User: The target is a PAS fold-4 domain-containing protein from an unclassified Variovorax.

Target sequence: MLAYWDSSLLCRFANRAYERWFGVKGSSLFDTSIQDLLGPELFAANEPFIRAALRGVPQEFERLVPHPDGTLRPSLARYLPHVVNGKVLGFVVEVTEVTSLHEEREQLRRRVEDLERQNASLSRSQEALRLALAAMGSP

Starting nanobody sequence: QVQLVESGGGLVQPRGSLRLSCAASGFKFKFYYISWYRQAPGKEREMVSTISGGGDETNYSDSVKGRFTISRDNAKNTVYLHMNSLKPEDTAVYYCNARNFFQSPWGQGTQVTVSS

Predicted structure:
């Protein structure tokens, strides 16, 4: 489950797993504020983690996530700041369900690999855009 | 404050019909799956039906397929369960549940009794 929130707390990307947890389809989460998504009570509870991520401090914590079968399942939440030249542009939210210790280790290993690939891709895209903009500024 | 309030329960004859309502407040209703569960005396609570936030995905337990219909009105923050062809085994307390990634509040329930 992956989503990206900008420094103004607006959703700029959410994958299909994230959208399915909210029961909406298409791009309906795009440009939605995290305050609107959570409502005032849940936002207040999550605000310390959000503000730490906006200061560039990675966050990792466990939470109970409601499962479709009516149970609460422990999950690992990660807030990963997107920092460019010392400025926090936003953060990535990743959530994975904790199952058994063996499955948990294997899931975490795959998640780290996926995140590393996504960060590298984002960094390459940002660098390519920076170079393109610099080239356009040299007429 | 998050609230879910069920209504529309009551006593009904076999093969009759009933409409339950679940009114929601205190959260962004369109971002929640809404489900109906029921619990008969001495039995576990069981899922009856679920509807997605946008209303385009619905699911039903096998015991109610073809007889019950779930719908939602996001403008009124309300979900309905239309129950047709009711049977004595449908007698239970019916609960409304809203669910997304962050929370899963429950209503207090409404009694449905189908006379034998």
């Amino acid at each position: 489950m992956l989503a990206y929130w900008d420094s103004s707390l607006l959703c700029r990307f959410a994958n299909r797993a994230y959208e399915r947890w909210f029961g909406v389809k298409g791009s309906s989460l795009f440009d939605t504020s995290i305050q609107d998504l959570l409502g005032p009570e849940l936002f207040a509870a999550n605000e310390p983690f959000i503000r730490a991520a906006l200061r560039g401090v990675p966050q990792e914590f466990e939470r109970l996530v409601p499962h479709p079968d009516g149970t609460l399942r422990p999950s690992l939440a990660r807030y990963l700041p997107h920092v460019v030249n010392g400025k926090v542009l936003g953060f990535v939210v990743e959530v994975t369900e904790v199952t058994s210790l063996h499955e948990e280790r294997e899931q975490l290993r795959r998640r780290v690999e996926d995140l590393e690939r996504q960060n590298a891709s984002l960094s390459r895209s940002q660098e390519a855009l920076r170079l393109a903009l610099a080239a356009m500024g040299s007429p | 404050q998050v609230q879910l309030v069920e209504s529309g329960g009551g006593l009904v004859q076999p093969r009759g019909s009933l409409r339950l309502s679940c009114a929601a407040s205190g959260f962004k209703f369109k971002f929640y799956y809404i489900s109906w569960y029921r619990q008969a005396p001495g039995k576990e609570r069981e899922m009856v039906s679920t509807i997605s936030g946008g209303g385009d995905e619905t699911n039903y337990s096998d015991s109610v397929k073809g007889r019950f219909t779930i719908s939602r009105d996001n403008a009124k923050n309300t979900v309905y369960l239309h129950m047709n062809s009711l049977k004595p085994e449908d007698t239970a307390v019916y609960y409304c549940n809203a669910r997304n990634f962050f929370q899963s509040p429950w209503g207090q329930g409404t009694q449905v009794t189908v006379s034998s």

All structures and effects on binding here are computed predictions, not measurements.

The first round gives the binder valine in place of Phe31, glutamine in place of Tyr33, alanine in place of Gly54 and leucine in place of Phe102. Is the interaction likely to be reinforced?

Reply: No, likely undermined. The mutations remove aromatic rings from CDR1 and CDR3, but neither design docks reliably, so contacts cannot explain the loss. The starting design remains the incumbent.

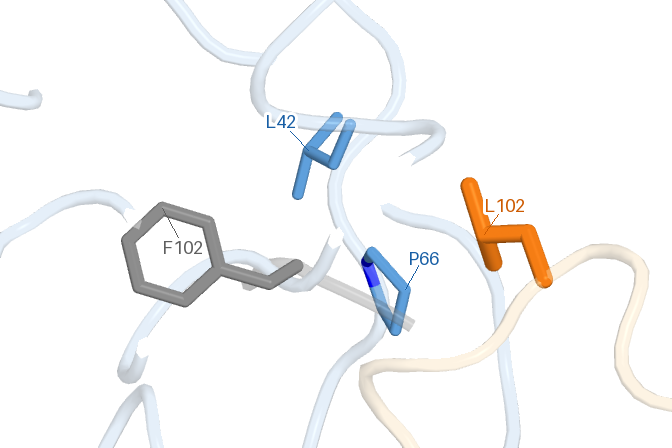
Leucine (orange) in place of Phe102 (gray) near target Leu42 and Pro66 (blue), with the old binder laid onto the new pose. Only one of the repeated predictions is pictured each time, with dashes for its possible hydrogen bonds; the text goes by what most predictions agree on, which may be fewer bonds.

User: After putting leucine in place of Phe31 in CDR1 and glutamate in place of Arg99 in CDR3, how well does it bind?

Reply: Probably less well than before. A ring goes and a charge reverses, but the placement is uncertain and neither mutation can be singled out.

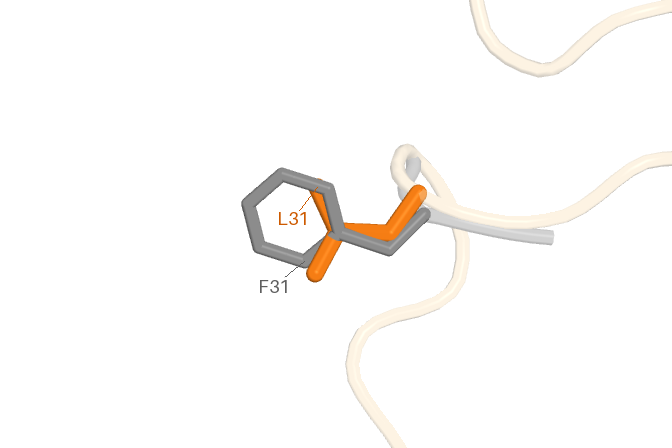
Leucine in place of Phe31, with the old binder laid onto the new pose and no target residue nearby.

User: Rank leucine in place of Tyr33, in CDR1, against the incumbent: which binds more strongly?

Reply: The incumbent is predicted to. Leucine lacks tyrosine's ring and hydroxyl, though there is no dependable structure to show which matters.

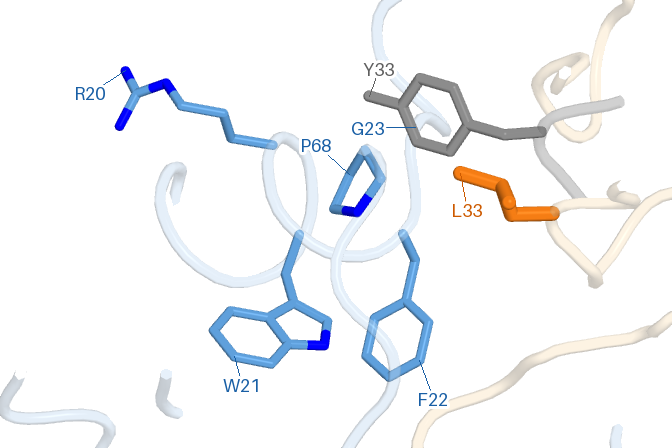
Leucine in place of Tyr33, near target Arg20, Trp21 and Gly23.

User: Up, down or flat: how does asparagine in place of Ser52, in CDR2, affect binding?

Reply: Down, as modelled. A larger amide replaces a hydroxyl, and the docking stays too uncertain to suggest a reason.

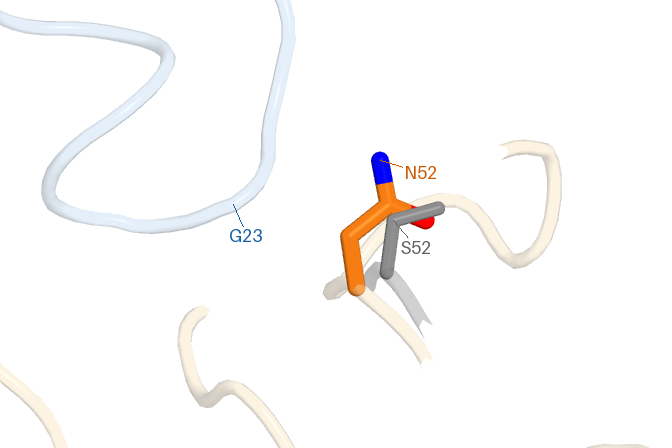
Asparagine in place of Ser52, near target Gly23.

User: With histidine in place of Tyr33, is binding tightened or loosened?

Reply: Loosened, going by the prediction. Contacts remain unresolved, but a smaller, more polar ring seems no substitute for tyrosine either.

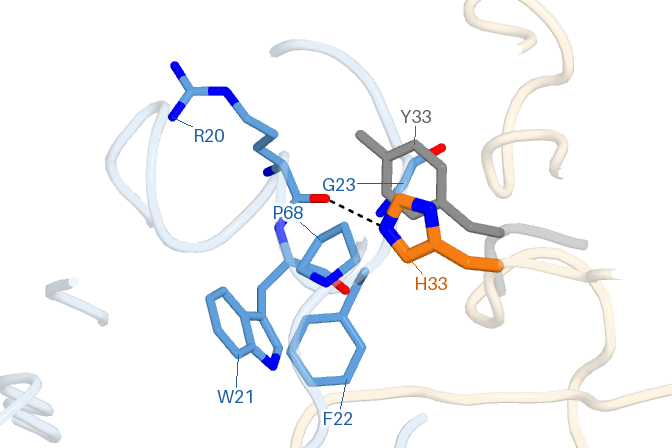
Histidine in place of Tyr33, near target Arg20, Trp21 and Gly23.

User: Is the interaction likely to be reinforced by phenylalanine in place of Tyr32, in CDR1, and glutamine in place of Arg99?

Reply: No, likely undermined. A hydroxyl and a positive charge disappear together, with no trustworthy geometry to separate their effects.

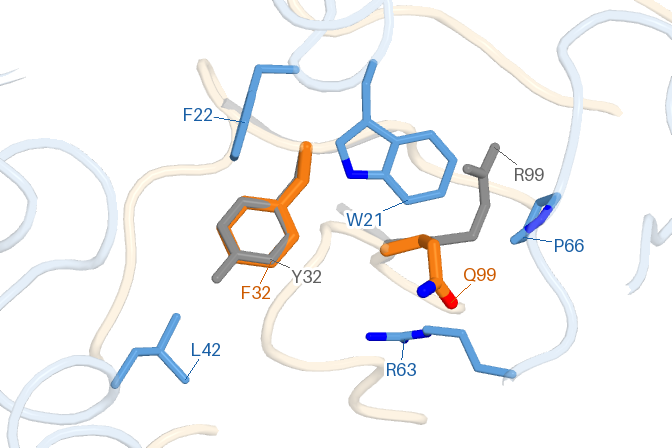
Glutamine in place of Arg99 and phenylalanine in place of Tyr32, near target Phe22 and Pro66, with the old binder laid onto the new pose.

User: How well does it bind with phenylalanine in place of Tyr32, histidine in place of Tyr33, glycine in place of Ser52 and threonine in place of Ser104?

Reply: Probably less well than before. All three loops change and the orientation is still unsettled, so the cause is unclear.

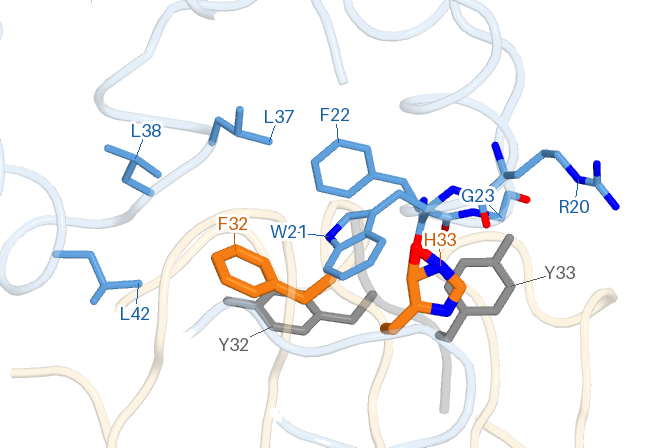
Histidine in place of Tyr33 and phenylalanine in place of Tyr32, near target Arg20, Phe22 and Leu37.

User: Rank arginine in place of Lys28, in CDR1, against the incumbent: which binds more strongly?

Reply: The variant is predicted to be stronger and becomes the incumbent. It now has a well-defined pose, with Arg28 lying against Asp36 on a target helix, forming a salt bridge with it and hydrogen bonding to its backbone. Lysine is also positive, so the gain plausibly comes from arginine's reach and its broader hydrogen-bonding group.

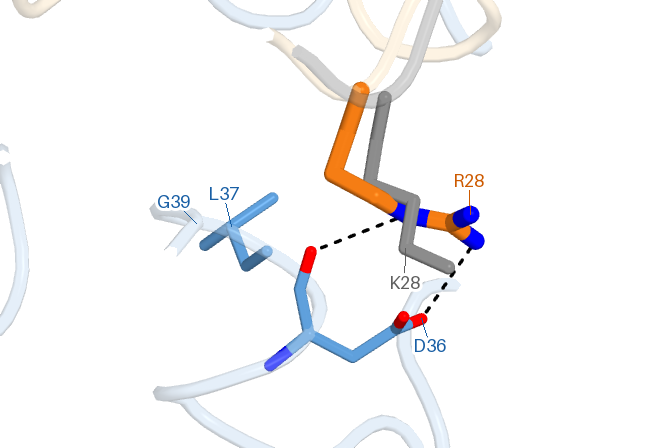
Arginine in place of Lys28, near target Asp36, Leu37 and Gly39.

User: Binder Arg99 now rests against target Pro66, His67 and Pro68. Is binding up, down or flat with asparagine in its place?

Reply: Sharply down, in the prediction, and the pose becomes unreliable. Asparagine may be too short to cover that proline-rich stretch.

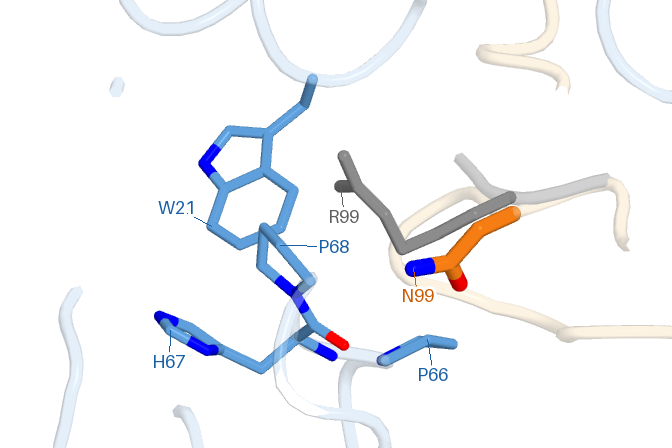
Asparagine in place of Arg99, near target Pro66, His67 and Pro68, with the variant laid onto the earlier pose.

User: Next come glutamine in place of Arg99 and tryptophan in place of Phe102, which sits among target Phe22, Leu38, Leu42 and Arg63. Is binding tightened or loosened?

Reply: Greatly loosened, as computed, with no clear placement left. Tryptophan may crowd that site, or glutamine may stand in poorly for arginine; this round cannot distinguish them.

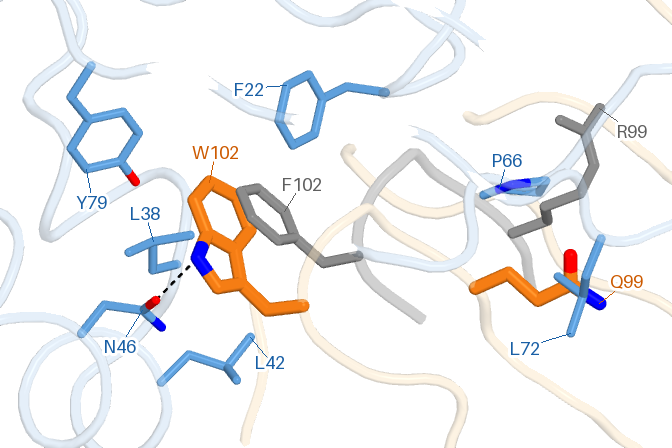
Tryptophan in place of Phe102 and glutamine in place of Arg99, near target Phe22, Leu38, Leu42 and Pro66.

User: Is the interaction likely to be reinforced by methionine in place of Gln103, a CDR3 residue touching target Leu42?

Reply: No, likely undermined, and the docking turns uncertain. A hydrophobic side chain beside leucine sounds suitable, and the contacts do not explain the loss.

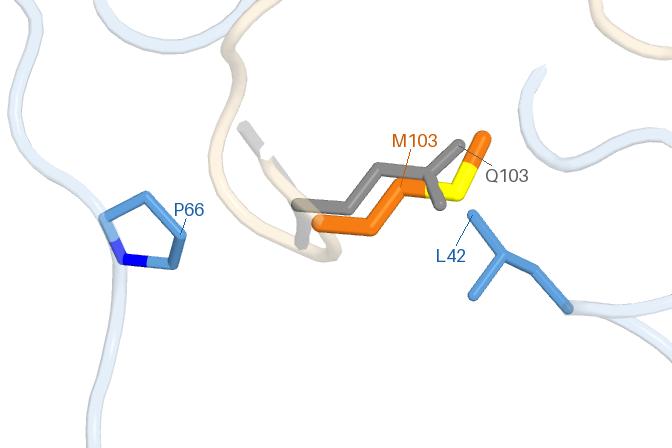
Methionine in place of Gln103, near target Leu42 and Pro66.

User: Take serine in place of Arg28, the partner of target Asp36, and methionine in place of Phe101. That CDR3 residue touches target Trp21, Phe22, Arg63, Val65 and Val95, and shares a backbone hydrogen bond with the tryptophan. How well does this bind?

Reply: Probably better than before, and both mutations carry forward. Ser28 gives up the salt bridge but hydrogen bonds to the backbone of target Asp36 and Gly39. Met101 keeps most of the old packing, leaving target Arg63 and reaching target Met1 and Tyr18. Binder Ser52 also meets target Gly23. Flexible methionine may fit this hydrophobic patch better, though either mutation could supply the gain.

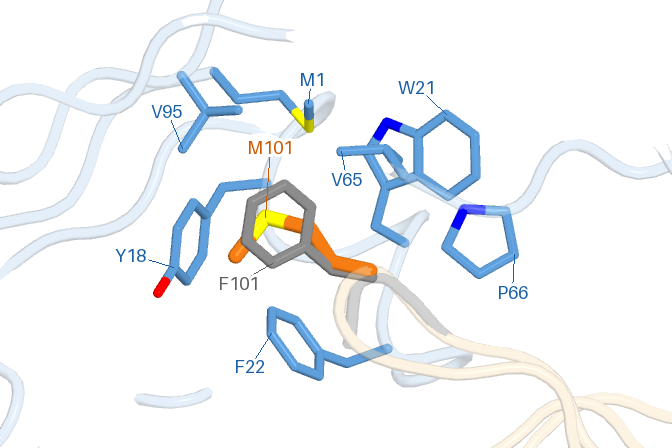
Methionine in place of Phe101, among target Met1, Tyr18, Trp21, Phe22, Val65 and Val95.

User: Rank phenylalanine in place of that backbone-bonding Ser28 against the incumbent: which binds more strongly?

Reply: The incumbent, by a wide predicted margin. The variant finds no convincing pose, perhaps because its bulky ring cannot donate hydrogen bonds as serine and arginine do.

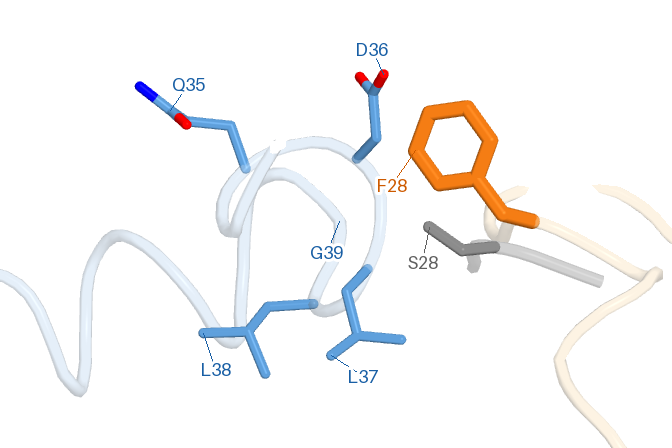
Phenylalanine in place of Ser28, near target Asp36 and Gly39.

User: Up, down or flat: alanine in place of Ser52, beside target Gly23, with asparagine in place of Arg99, along target Pro66 to Pro68?

Reply: Down, as predicted. Ala52 still touches target Gly23, while Asn99 keeps only target Pro66. The reduced coverage is a likely cause, since asparagine alone also fares poorly there.

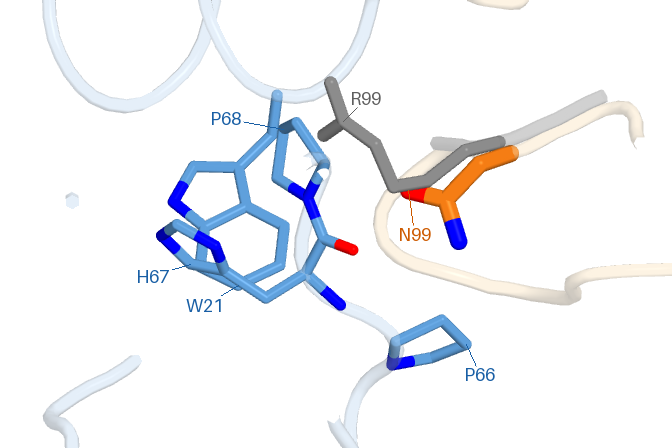
Asparagine in place of Arg99, near target Pro66, His67 and Pro68.

User: With tyrosine in place of Asn100, which leans on target Phe22 from CDR3, is binding tightened or loosened?

Reply: Loosened, by the look of the model. Tyr100 touches target Leu42 and hydrogen bonds to the backbone of target Leu38, while binder Tyr32 gains target Phe22 and a bond to the target Leu37 backbone. However, binder Phe31 and Phe102 lose target Phe22, and Met101 trades target Val95 for Leu38. The large ring seems to displace useful packing.

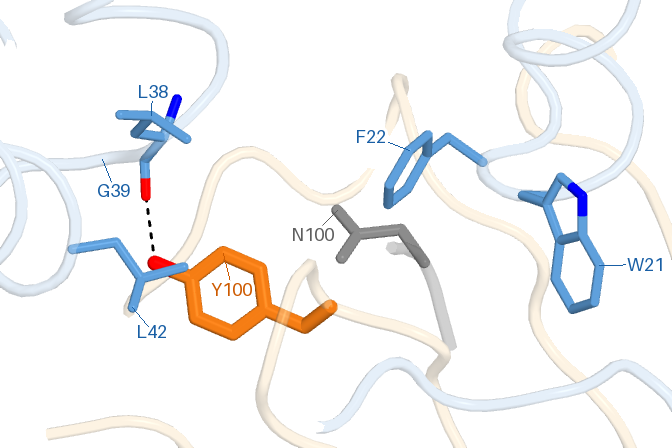
Tyrosine in place of Asn100, near target Phe22, Leu38 and Leu42.

User: Consider asparagine in place of Ser52, alanine in place of Gly53, aspartate in place of Gly54 and tyrosine in place of Phe102. The serine touches target Gly23, both binder glycines bond to it backbone to backbone, and the phenylalanine contacts target Phe22, Leu38, Leu42 and Arg63. Is the interaction likely to be reinforced?

Reply: Yes, likely reinforced by a large margin, making this the incumbent. Asn52 adds a hydrogen bond to the target Gly23 backbone, and Ala53 keeps its own while adding packing there. Asp54 switches to the backbone of target Lys25, Gly26 and Ser27, and bonds to that serine's side chain too. Tyr102 keeps the same neighbours. Elsewhere, binder Glu57 meets target Lys25, while Phe31 and Met101 stop packing against target Val24 and Trp21, respectively.

A carboxylate suits a loop's exposed backbone amides, so Asp54 may anchor CDR2, but no mutation is isolated here. Asn52 alone is unfavorable in the starting design, so it either depends on context or is carried by the others.

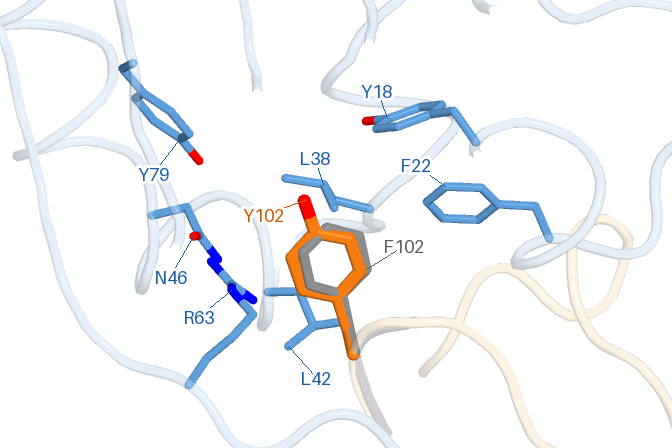
Tyrosine in place of Phe102, among target Phe22, Leu38, Leu42 and Arg63.

User: Which design is best overall, and what does this target want?

Reply: That incumbent is best, with a confidently modelled interface and far better predicted binding than the start.

Final sequence: QVQLVESGGGLVQPRGSLRLSCAASGFSFKFYYISWYRQAPGKEREMVSTINADGDETNYSDSVKGRFTISRDNAKNTVYLHMNSLKPEDTAVYYCNARNMYQSPWGQGTQVTVSS

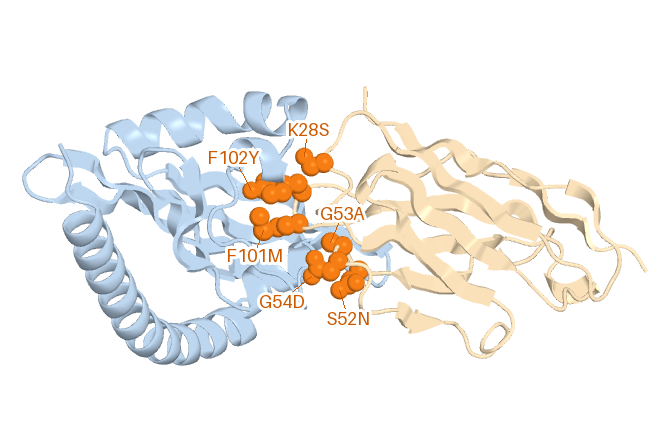
The final complex, with the target pale blue, the binder pale orange and side chains that differ from the start as orange spheres.

In CDR3, the predictions favor hydrophobic packing around target Phe22: flexible Met101 toward target Val65 and Val95, and aromatic Tyr102 against target Leu38 and Leu42. Beside them, they favor a long Arg99 along target Pro66 to Pro68, a compact Asn100 and a polar Gln103.

In the other loops, they favor hydrogen bonds to the target backbone: from a donor such as Ser28 at target Asp36 and Gly39, from Tyr33 at target Arg20, and from Asn52, Ala53, Asp54 and Asp56 along the target loop from Gly23 to Ser27. Binder Lys30 forms a salt bridge with target Asp36, and Phe31 covers target Leu29 and Leu37.

They disfavor bulky rings at binder positions 28 and 100, shortening Arg99, leucine or histidine at 33, and methionine at 103. Tryptophan at 102 is suspect, though it appears only alongside another mutation.